A methionine on one helix of the target, a ribosomal-protein-alanine acetyltransferase from Actinomycetota, sat among several side chains of a 64-residue minibinder. All structures and outcomes here came from computation, and none was measured.

Target sequence: MPTPASLSTDKTVGVLLAPGCEEVEALAVVDALFRAGIHADLIAVFEDLRVVSSHGVSITCDLLLAQADLASYELLFLPGGMPGTMNLAANEQVCREIDRRAKAGLDLAAICAAPSILASRGHLRGRRATANPGFMEAIAEGGAHALEERVVIDGPFLTSRGAGTAFELGFAIVERFLGEKAAGAVREALVY

Starting binder: MDEKKKLSEEELEIAKEVLKELTGDEEKAEAYKENMKKLGFSAESFKNSGSREGREVFEALKKR

The predicted pose of the binder on its target:
């Protein structure tokens, strides 16, 4: 990812891309962050910088998971996708960092199927959250108060529903980092 | 079919076999089955999927 021409903050976002990720969910968030002056890294979860999305789109990531300091990111973002979500859930390093952040109250965003990762690990118990319609029962069984809102924020957890809500998740992250005015400017620049 | 209900063991096996055929990798397909179980997948999880994998799994579950 190119660095924005002018950074608005030192806070950075790590975006975890596994084979079979939902590329629209990942890139819509990244686009909103870039326009806000927030630096984001695309992190390839497996051993190849090239990640092929669930729709066959080839994305060259910025670094491998093995090279990443996941703890250095203000927010870690989990895109959905099939089988991308399963490939994230299967990665021990990813899951250890998810657990560490949840325990420490550090920011995690997840969209579509990916909130089920947080729920299955017990992190959404007693929390308001959302997911893709196909995962609402899964997060509820994990103890979440599942809401059909497009973006749900509860403490360190930001959850959203799918490709059609991905920009709104991006705006929520911008608002969290830089405030409502900055999020509004990004929304206008995207013609949203 | 109750599309919102968690996949039964039989349904998980169907999903695994579809994914095995598409990937050509039995070990990976078995890992996907375990993750589908852990993550609470249902038929609705595959419904309207934008991916070939998801659509083929959904169609296979529907044909049961």
């Amino acid at each position: 990812m190119p660095t924005p021409a002018s950074l608005s903050t030192d806070k950075t976002v790590g975006v975890l891309l596994a084979p079979g990720c939902e590329e629209v969910e990942a890139l819509a968030v990244v686009d909103a962050l870039f326009r806000a002056g927030i630096h984001a890294d695309l992190i390839a979860v497996f051993e190849d910088l090239r990640v092929v999305s669930s729709h066959g789109v080839s994305i060259t990531c910025d670094l491998l998971l093995a090279q990443a300091d996941l703890a250095s990111y203000e927010l870690l973002f989990l895109p959905g996708g099939m089988p991308g979500t399963m490939n994230l859930a299967a990665n021990e390093q990813v899951c250890r960092e998810i657990d560490r952040r949840a325990k420490a109250g550090l920011d995690l965003a997840a969209i579509c199927a990916a909130p089920s990762i947080l729920a299955s690990r017990g992190h959404l118990r007693g929390r308001r959250a959302t997911a893709n319609p196909g995962f609402m029962e899964a997060i509820a069984e994990g103890g979440a108060h599942a809401l059909e809102e497009r973006v749900v924020i509860d403490g360190p957890f930001l959850t959203s529903r799918g490709a059609g809500t991905a920009f709104e998740l991006g705006f929520a992250i911008v608002e969290r980092f830089l405030g409502e005015k900055a999020a509004g400017a990004v929304r206008e620049a995207l013609v949203y | 079919m109750d599309e919102k209900k968690k996949l039964s063991e039989e349904e998980l096996e169907i999903a695994k076999e579809v994914l095995k055929e598409l990937t050509g990798d039995e070990e990976k397909a078995e890992a996907y089955k375990e993750n589908m179980k852990k993550l609470g997948f249902s038929a609705e999880s595959f419904k309207n999927s934008g991916s070939r994998e998801g659509r083929e799994v959904f169609e296979a579950l529907k044909k049961r």

That methionine was Met86, contacted by Tyr32, Asn35, Met36, Leu39 and Phe41 of the binder. Each mutant was built on the incumbent, the best design so far, and compared with it. All substitutions were in the binder.

## Mutant 1

Lys6Arg, Tyr32Thr and Leu39Ala scored far below the starting design, with no reliable bound model. Binder Leu39, on helix 2, had rested against the target's Met86, Ala89, Ser116 and Ile117, while Tyr32 had covered Pro83 and Met86 and hydrogen-bonded to Asn87. Shrinking both probably removed too much packing, even if arginine could preserve Lys6's salt bridge to target Glu141.

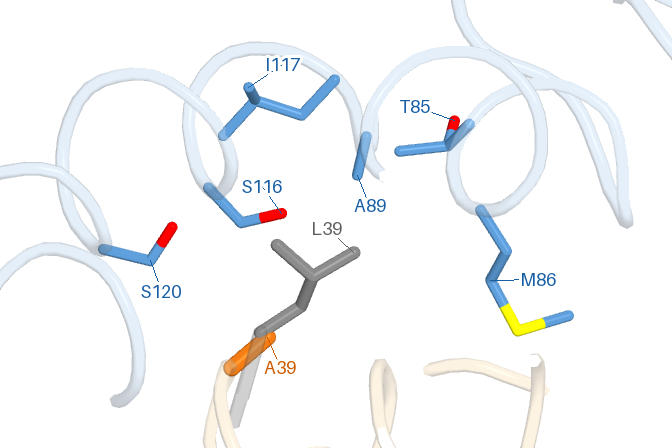
Leu39Ala, laid onto the earlier pose near target Met86, Ala89 and Ile117, with the old side chain gray, the new one orange and target residues blue. Each close-up shows one of several predicted models, with close polar atoms joined by dashes; some don't hold up in repeat predictions, and the text doesn't count them.

## Mutant 2

Predicted affinity fell sharply with Tyr32Arg, Leu39Val and Phe41Trp, and placement became uncertain. Binder Phe41, in a loop, had lain against the target's Met82, Met86 and Phe135. Tryptophan may have crowded that greasy patch, while valine shortened a neighbor and arginine brought charge beside Met86.

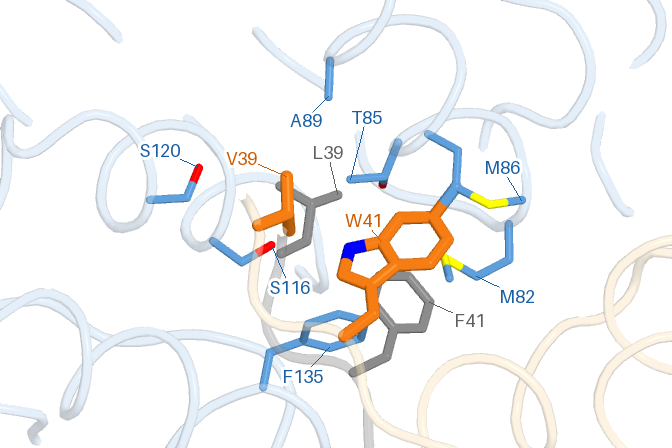
Leu39Val and Phe41Trp near target Met82, Met86 and Phe135.

## Mutant 3

The calculation strongly disfavored Leu39Asn, Phe41Ile and Ser51Trp, and no dependable complex emerged. Asparagine put an amide on a largely nonpolar surface, isoleucine removed a ring, and tryptophan replaced a small loop residue that had hydrogen-bonded to the target's Met82 backbone. Any of these could have hurt.

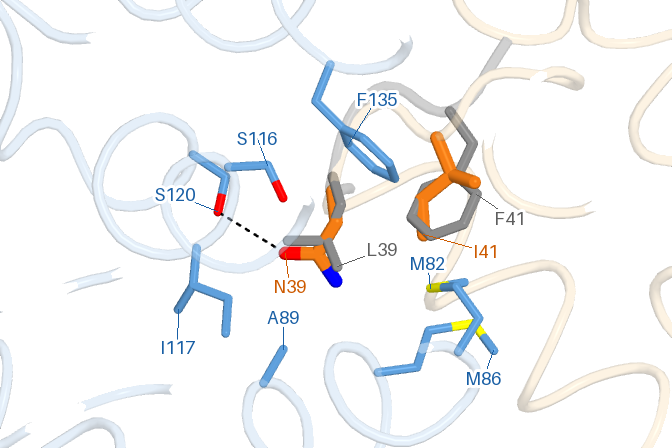
Leu39Asn and Phe41Ile near target Met86, Ile117 and Phe135.

## Mutant 4

Lys6Gln, Tyr32Phe and Asn35His scored below the incumbent. Phe32 still covered target Pro83 and Met86 but, lacking a hydroxyl, lost the bond to Asn87. Gln6 traded the Glu141 salt bridge for a hydrogen bond, and Phe41 left Met82. These losses apparently outweighed His35 reaching target Ala89 and a new bond from binder Ser42 to the Gly134 backbone.

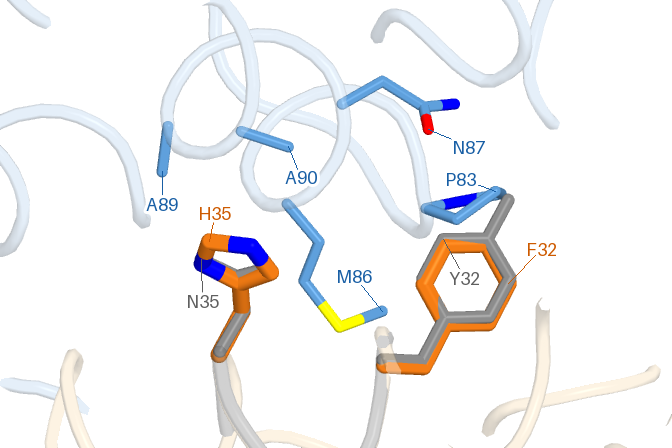
Tyr32Phe and Asn35His beside target Pro83, Met86, Asn87 and Ala89.

## Mutant 5

With Asn35Tyr, Leu39Gln and Phe41Gly, predicted affinity dropped steeply and the binder had no settled position. Binder Asn35 had touched target Met86 and Ala90. Enlarging it evidently could not compensate for making position 39 polar and deleting the ring at 41.

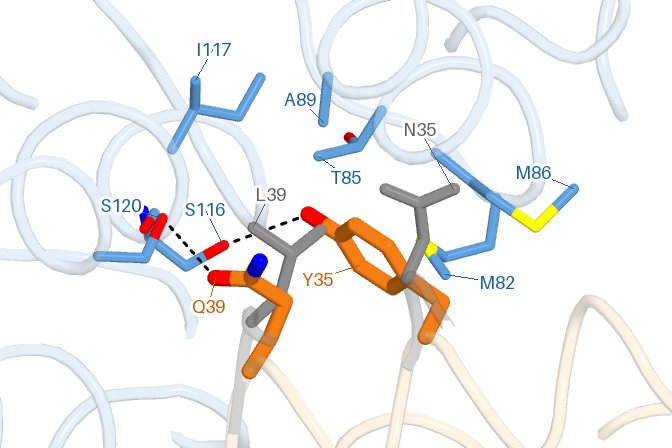
Leu39Gln and Asn35Tyr near target Met86, Ala89 and Ile117.

## Mutant 6

Tyr32Gln, Leu39Phe and Glu44Arg were heavily disfavored by the calculation, leaving no trustworthy pose. Glutamine removed the ring over target Pro83, and phenylalanine, though hydrophobic, may have fitted leucine's space poorly. Binder Glu44, on helix 3, had contacted only Gly134.

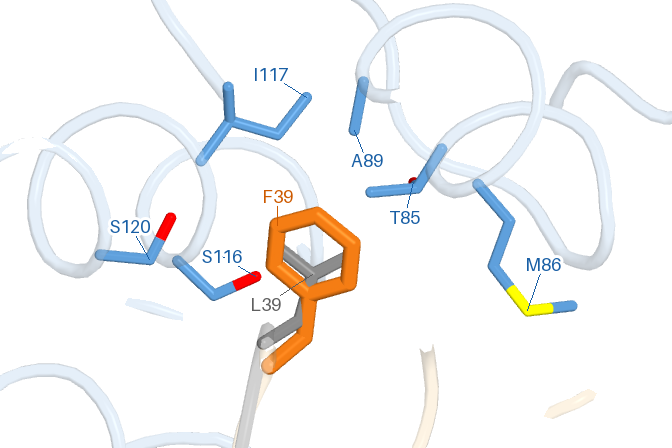
Leu39Phe near target Met86, Ala89, Ser116 and Ile117.

## Mutant 7

The combination of Asn35Tyr, Ser45Gln and Ser51Gln scored far below the incumbent and could not be placed with confidence. Both binder serines had hydrogen-bonded to the target backbone, Ser45 at Gly134 and Ser51 at Met82. Glutamine can form such bonds, but its extra length probably spoiled the geometry.

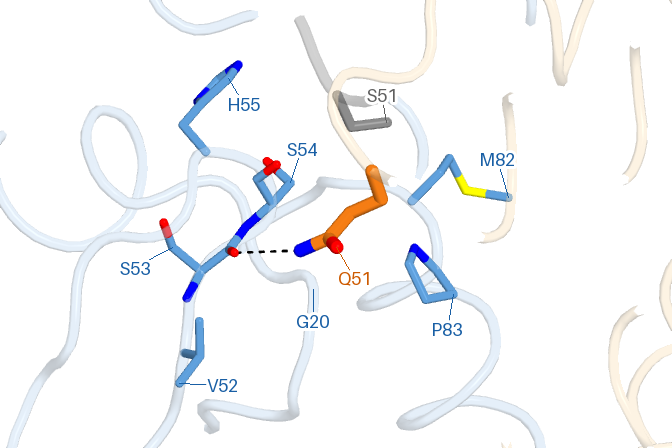
Ser51Gln near target His55, Met82 and Pro83.

## Mutant 8

Tyr32Val, Leu39Phe and Ser45Asp brought a large fall in predicted affinity, without a credible bound structure. Besides the altered packing around target Met86, aspartate replaced a hydrogen-bond donor with a negative charge beside Gly134 and Phe135, a likely mismatch.

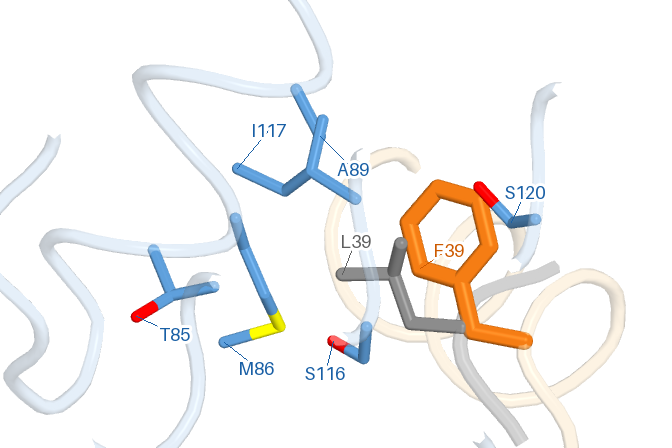
Leu39Phe, laid onto the earlier pose, near target Met86, Ala89 and Ile117.

## Mutant 9

Lys38Gln, Leu39Thr and Glu44Arg scored far below the incumbent. This time contacts could be read. Binder Thr39 lost leucine's packing and only grazed the target's Ser116, Ser120 and Ala138, while position 38 stayed marginal. Arg44 gained Pro133 and a salt bridge to Glu137, and binder Glu53 reached Pro83, suggesting that these gains could not replace the leucine.

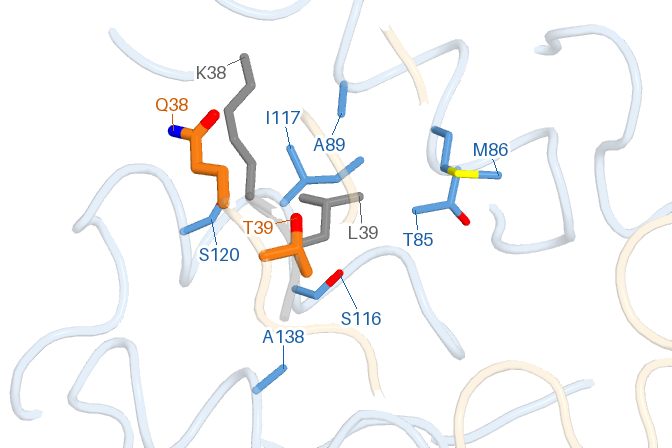
Leu39Thr and Lys38Gln near target Met86, Ser116, Ser120 and Ala138.

## Mutant 10

The calculation disfavored Lys4Pro, Phe46Met and Glu53Tyr. Binder Pro4 lay on target Gly134, whereas lysine had lain on Glu137. Met46 kept the Met82 contact and Tyr53 settled on Pro83. However, Ser45 lost its bond to Gly134, Lys6 and Glu44 lost packing, and Lys38, now against Ser120, approached the like-charged target Arg121. These indirect changes may explain the decline.

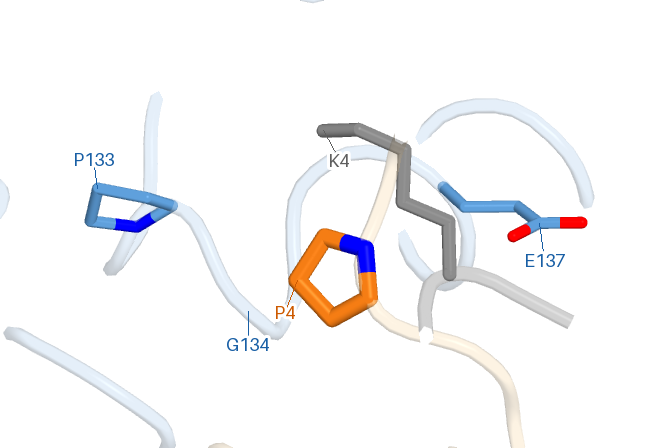
Lys4Pro beside target Pro133, Gly134 and Glu137.

## Mutant 11

Predicted affinity fell with Lys4Asn, Asn35Phe and Ser45Trp. Binder Trp45 spread across the target's Gly81, Met82, Cys112, Ala113, Asn132 and Phe135, Phe35 reached Ala89, and Leu19 met Met82. Yet the bonds to Gly134 and His55 vanished, Leu39 left Met86, Phe41 left Met82, Asn4 only brushed Glu137, and Lys38 again neared Arg121. The added bulk seemed to displace existing interactions.

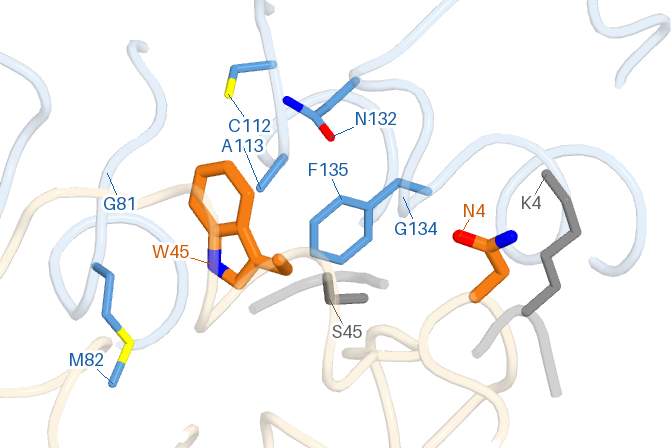
Ser45Trp and Lys4Asn with target Met82, Cys112, Asn132 and Phe135.

## Mutant 12

Lys6Val, Ser45Asn and Gly50Ala were strongly disfavored by the calculation, which found no convincing pose. Valine could not form the salt bridge to target Glu141, and asparagine may have disturbed the bond to Gly134. Binder Gly50 had bonded to His55 through its backbone, possibly in a loop conformation that alanine would strain.

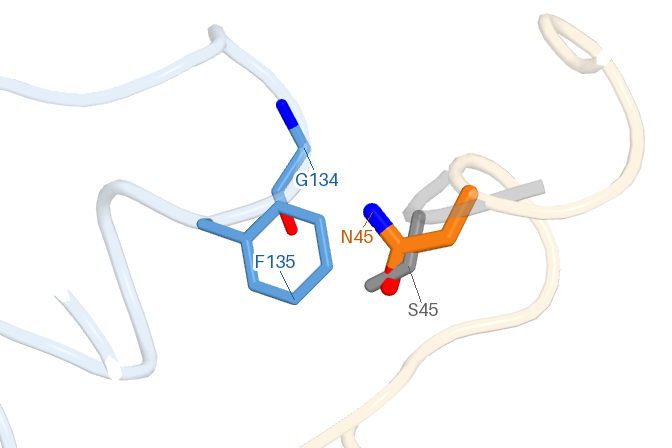
Ser45Asn beside target Gly134 and Phe135.

## Mutant 13

Asn35Val, Glu44Ser and Asn48Ser scored above the incumbent, and all were carried forward. Binder Val35 offered a compact nonpolar surface to target Met86, Ala89 and Ala90. Ser48 hydrogen-bonded to Asn132, where asparagine had made no lasting contact. Ser44 only skimmed Gly134 but removed a negative charge near target Glu137. Leu19 also gained Met86 as Leu39 lost it. Each substitution plausibly helped, but none was tested alone.

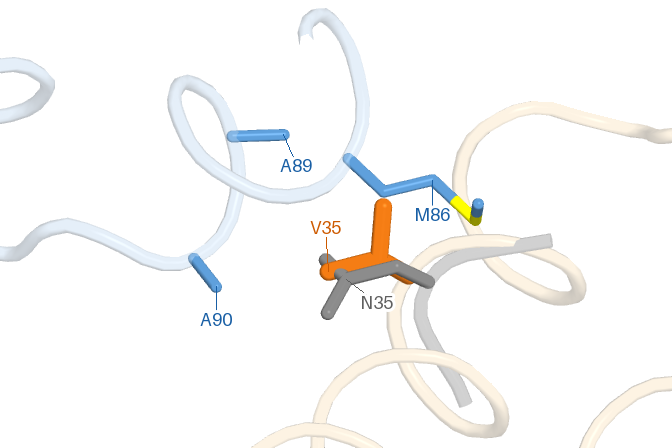
Asn35Val against target Met86, Ala89 and Ala90.

## Mutant 14

Predicted affinity rose over mutant 13 with Ser8Thr, Leu19Phe and Asp25Asn, making this the incumbent. On binder helix 1, Leu19 had touched only Met86, whereas Phe19 spanned target Met82 and Met86, whose flexible side chains suit an aromatic ring. Phe41 gave up Met82, and Lys4 packed on Glu137. The ring was the likeliest contributor, although the loop substitutions at 8 and 25, without steady target contacts, could have acted indirectly.

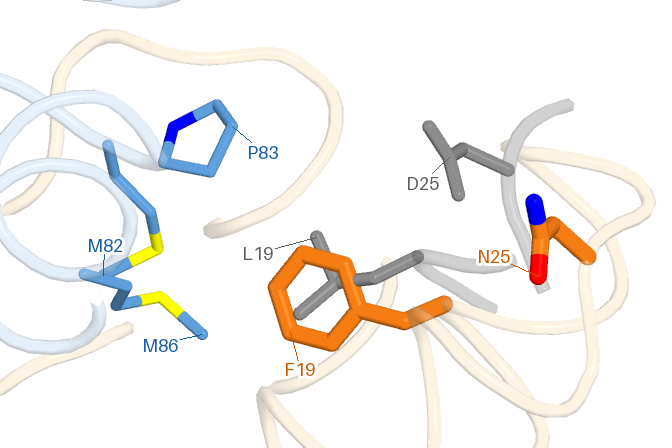
Leu19Phe and Asp25Asn, with target Met82, Pro83 and Met86.

## Mutant 15

Phe19Tyr, Ser42Asp and Ser48Ala scored far below mutant 14, and the pose became unreliable. Tyrosine added a hydroxyl near the target's methionines, aspartate put charge near Gly134, and alanine removed the hydroxyl that had bonded to Asn132. Their separate costs remained unknown.

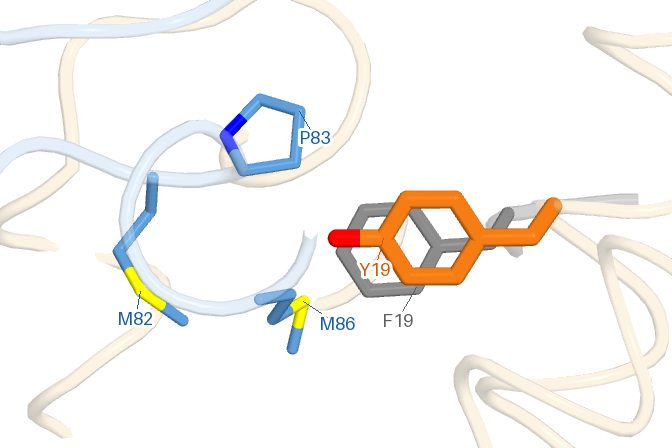
Phe19Tyr near target Met82, Pro83 and Met86.

## What the predictions favored

Mutant 14 was the best overall, scoring far above the start with a confidently modelled interface. It carried Ser8Thr, Leu19Phe, Asp25Asn, Asn35Val, Glu44Ser and Asn48Ser.

Final binder: MDEKKKLTEEELEIAKEVFKELTGNEEKAEAYKEVMKKLGFSASSFKSSGSREGREVFEALKKR

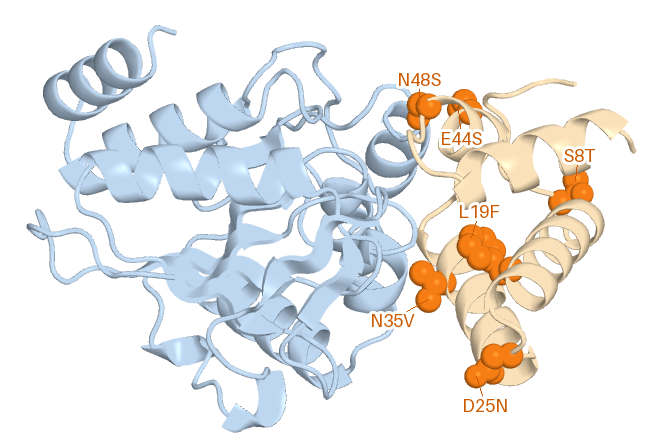
The final complex, with the target pale blue, the binder pale orange and side chains differing from the start as orange spheres.

The predictions favored hydrophobic cover for target Met82, Met86 and Phe135, supplied by binder Phe19, Val35, Met36, Phe41 and Phe46. They favored Tyr32, with a ring for Pro83 and a hydroxyl for Asn87, and Leu39 against Ala89, Ser116 and Ile117. Small residues suited the target's loops: Ser45 bonded to Gly134, Ser48 to Asn132 and Gly50 to His55, while Ser51 nestled against Met82.

Every mutant replacing Tyr32, Leu39, Phe41 or Ser45 was disfavored, though always with other substitutions present. On that evidence, the changes to avoid were smaller, polar or aromatic residues at 39, rings at 35, larger residues at the interface serines, and extra contacts gained at the expense of established packing and hydrogen bonds.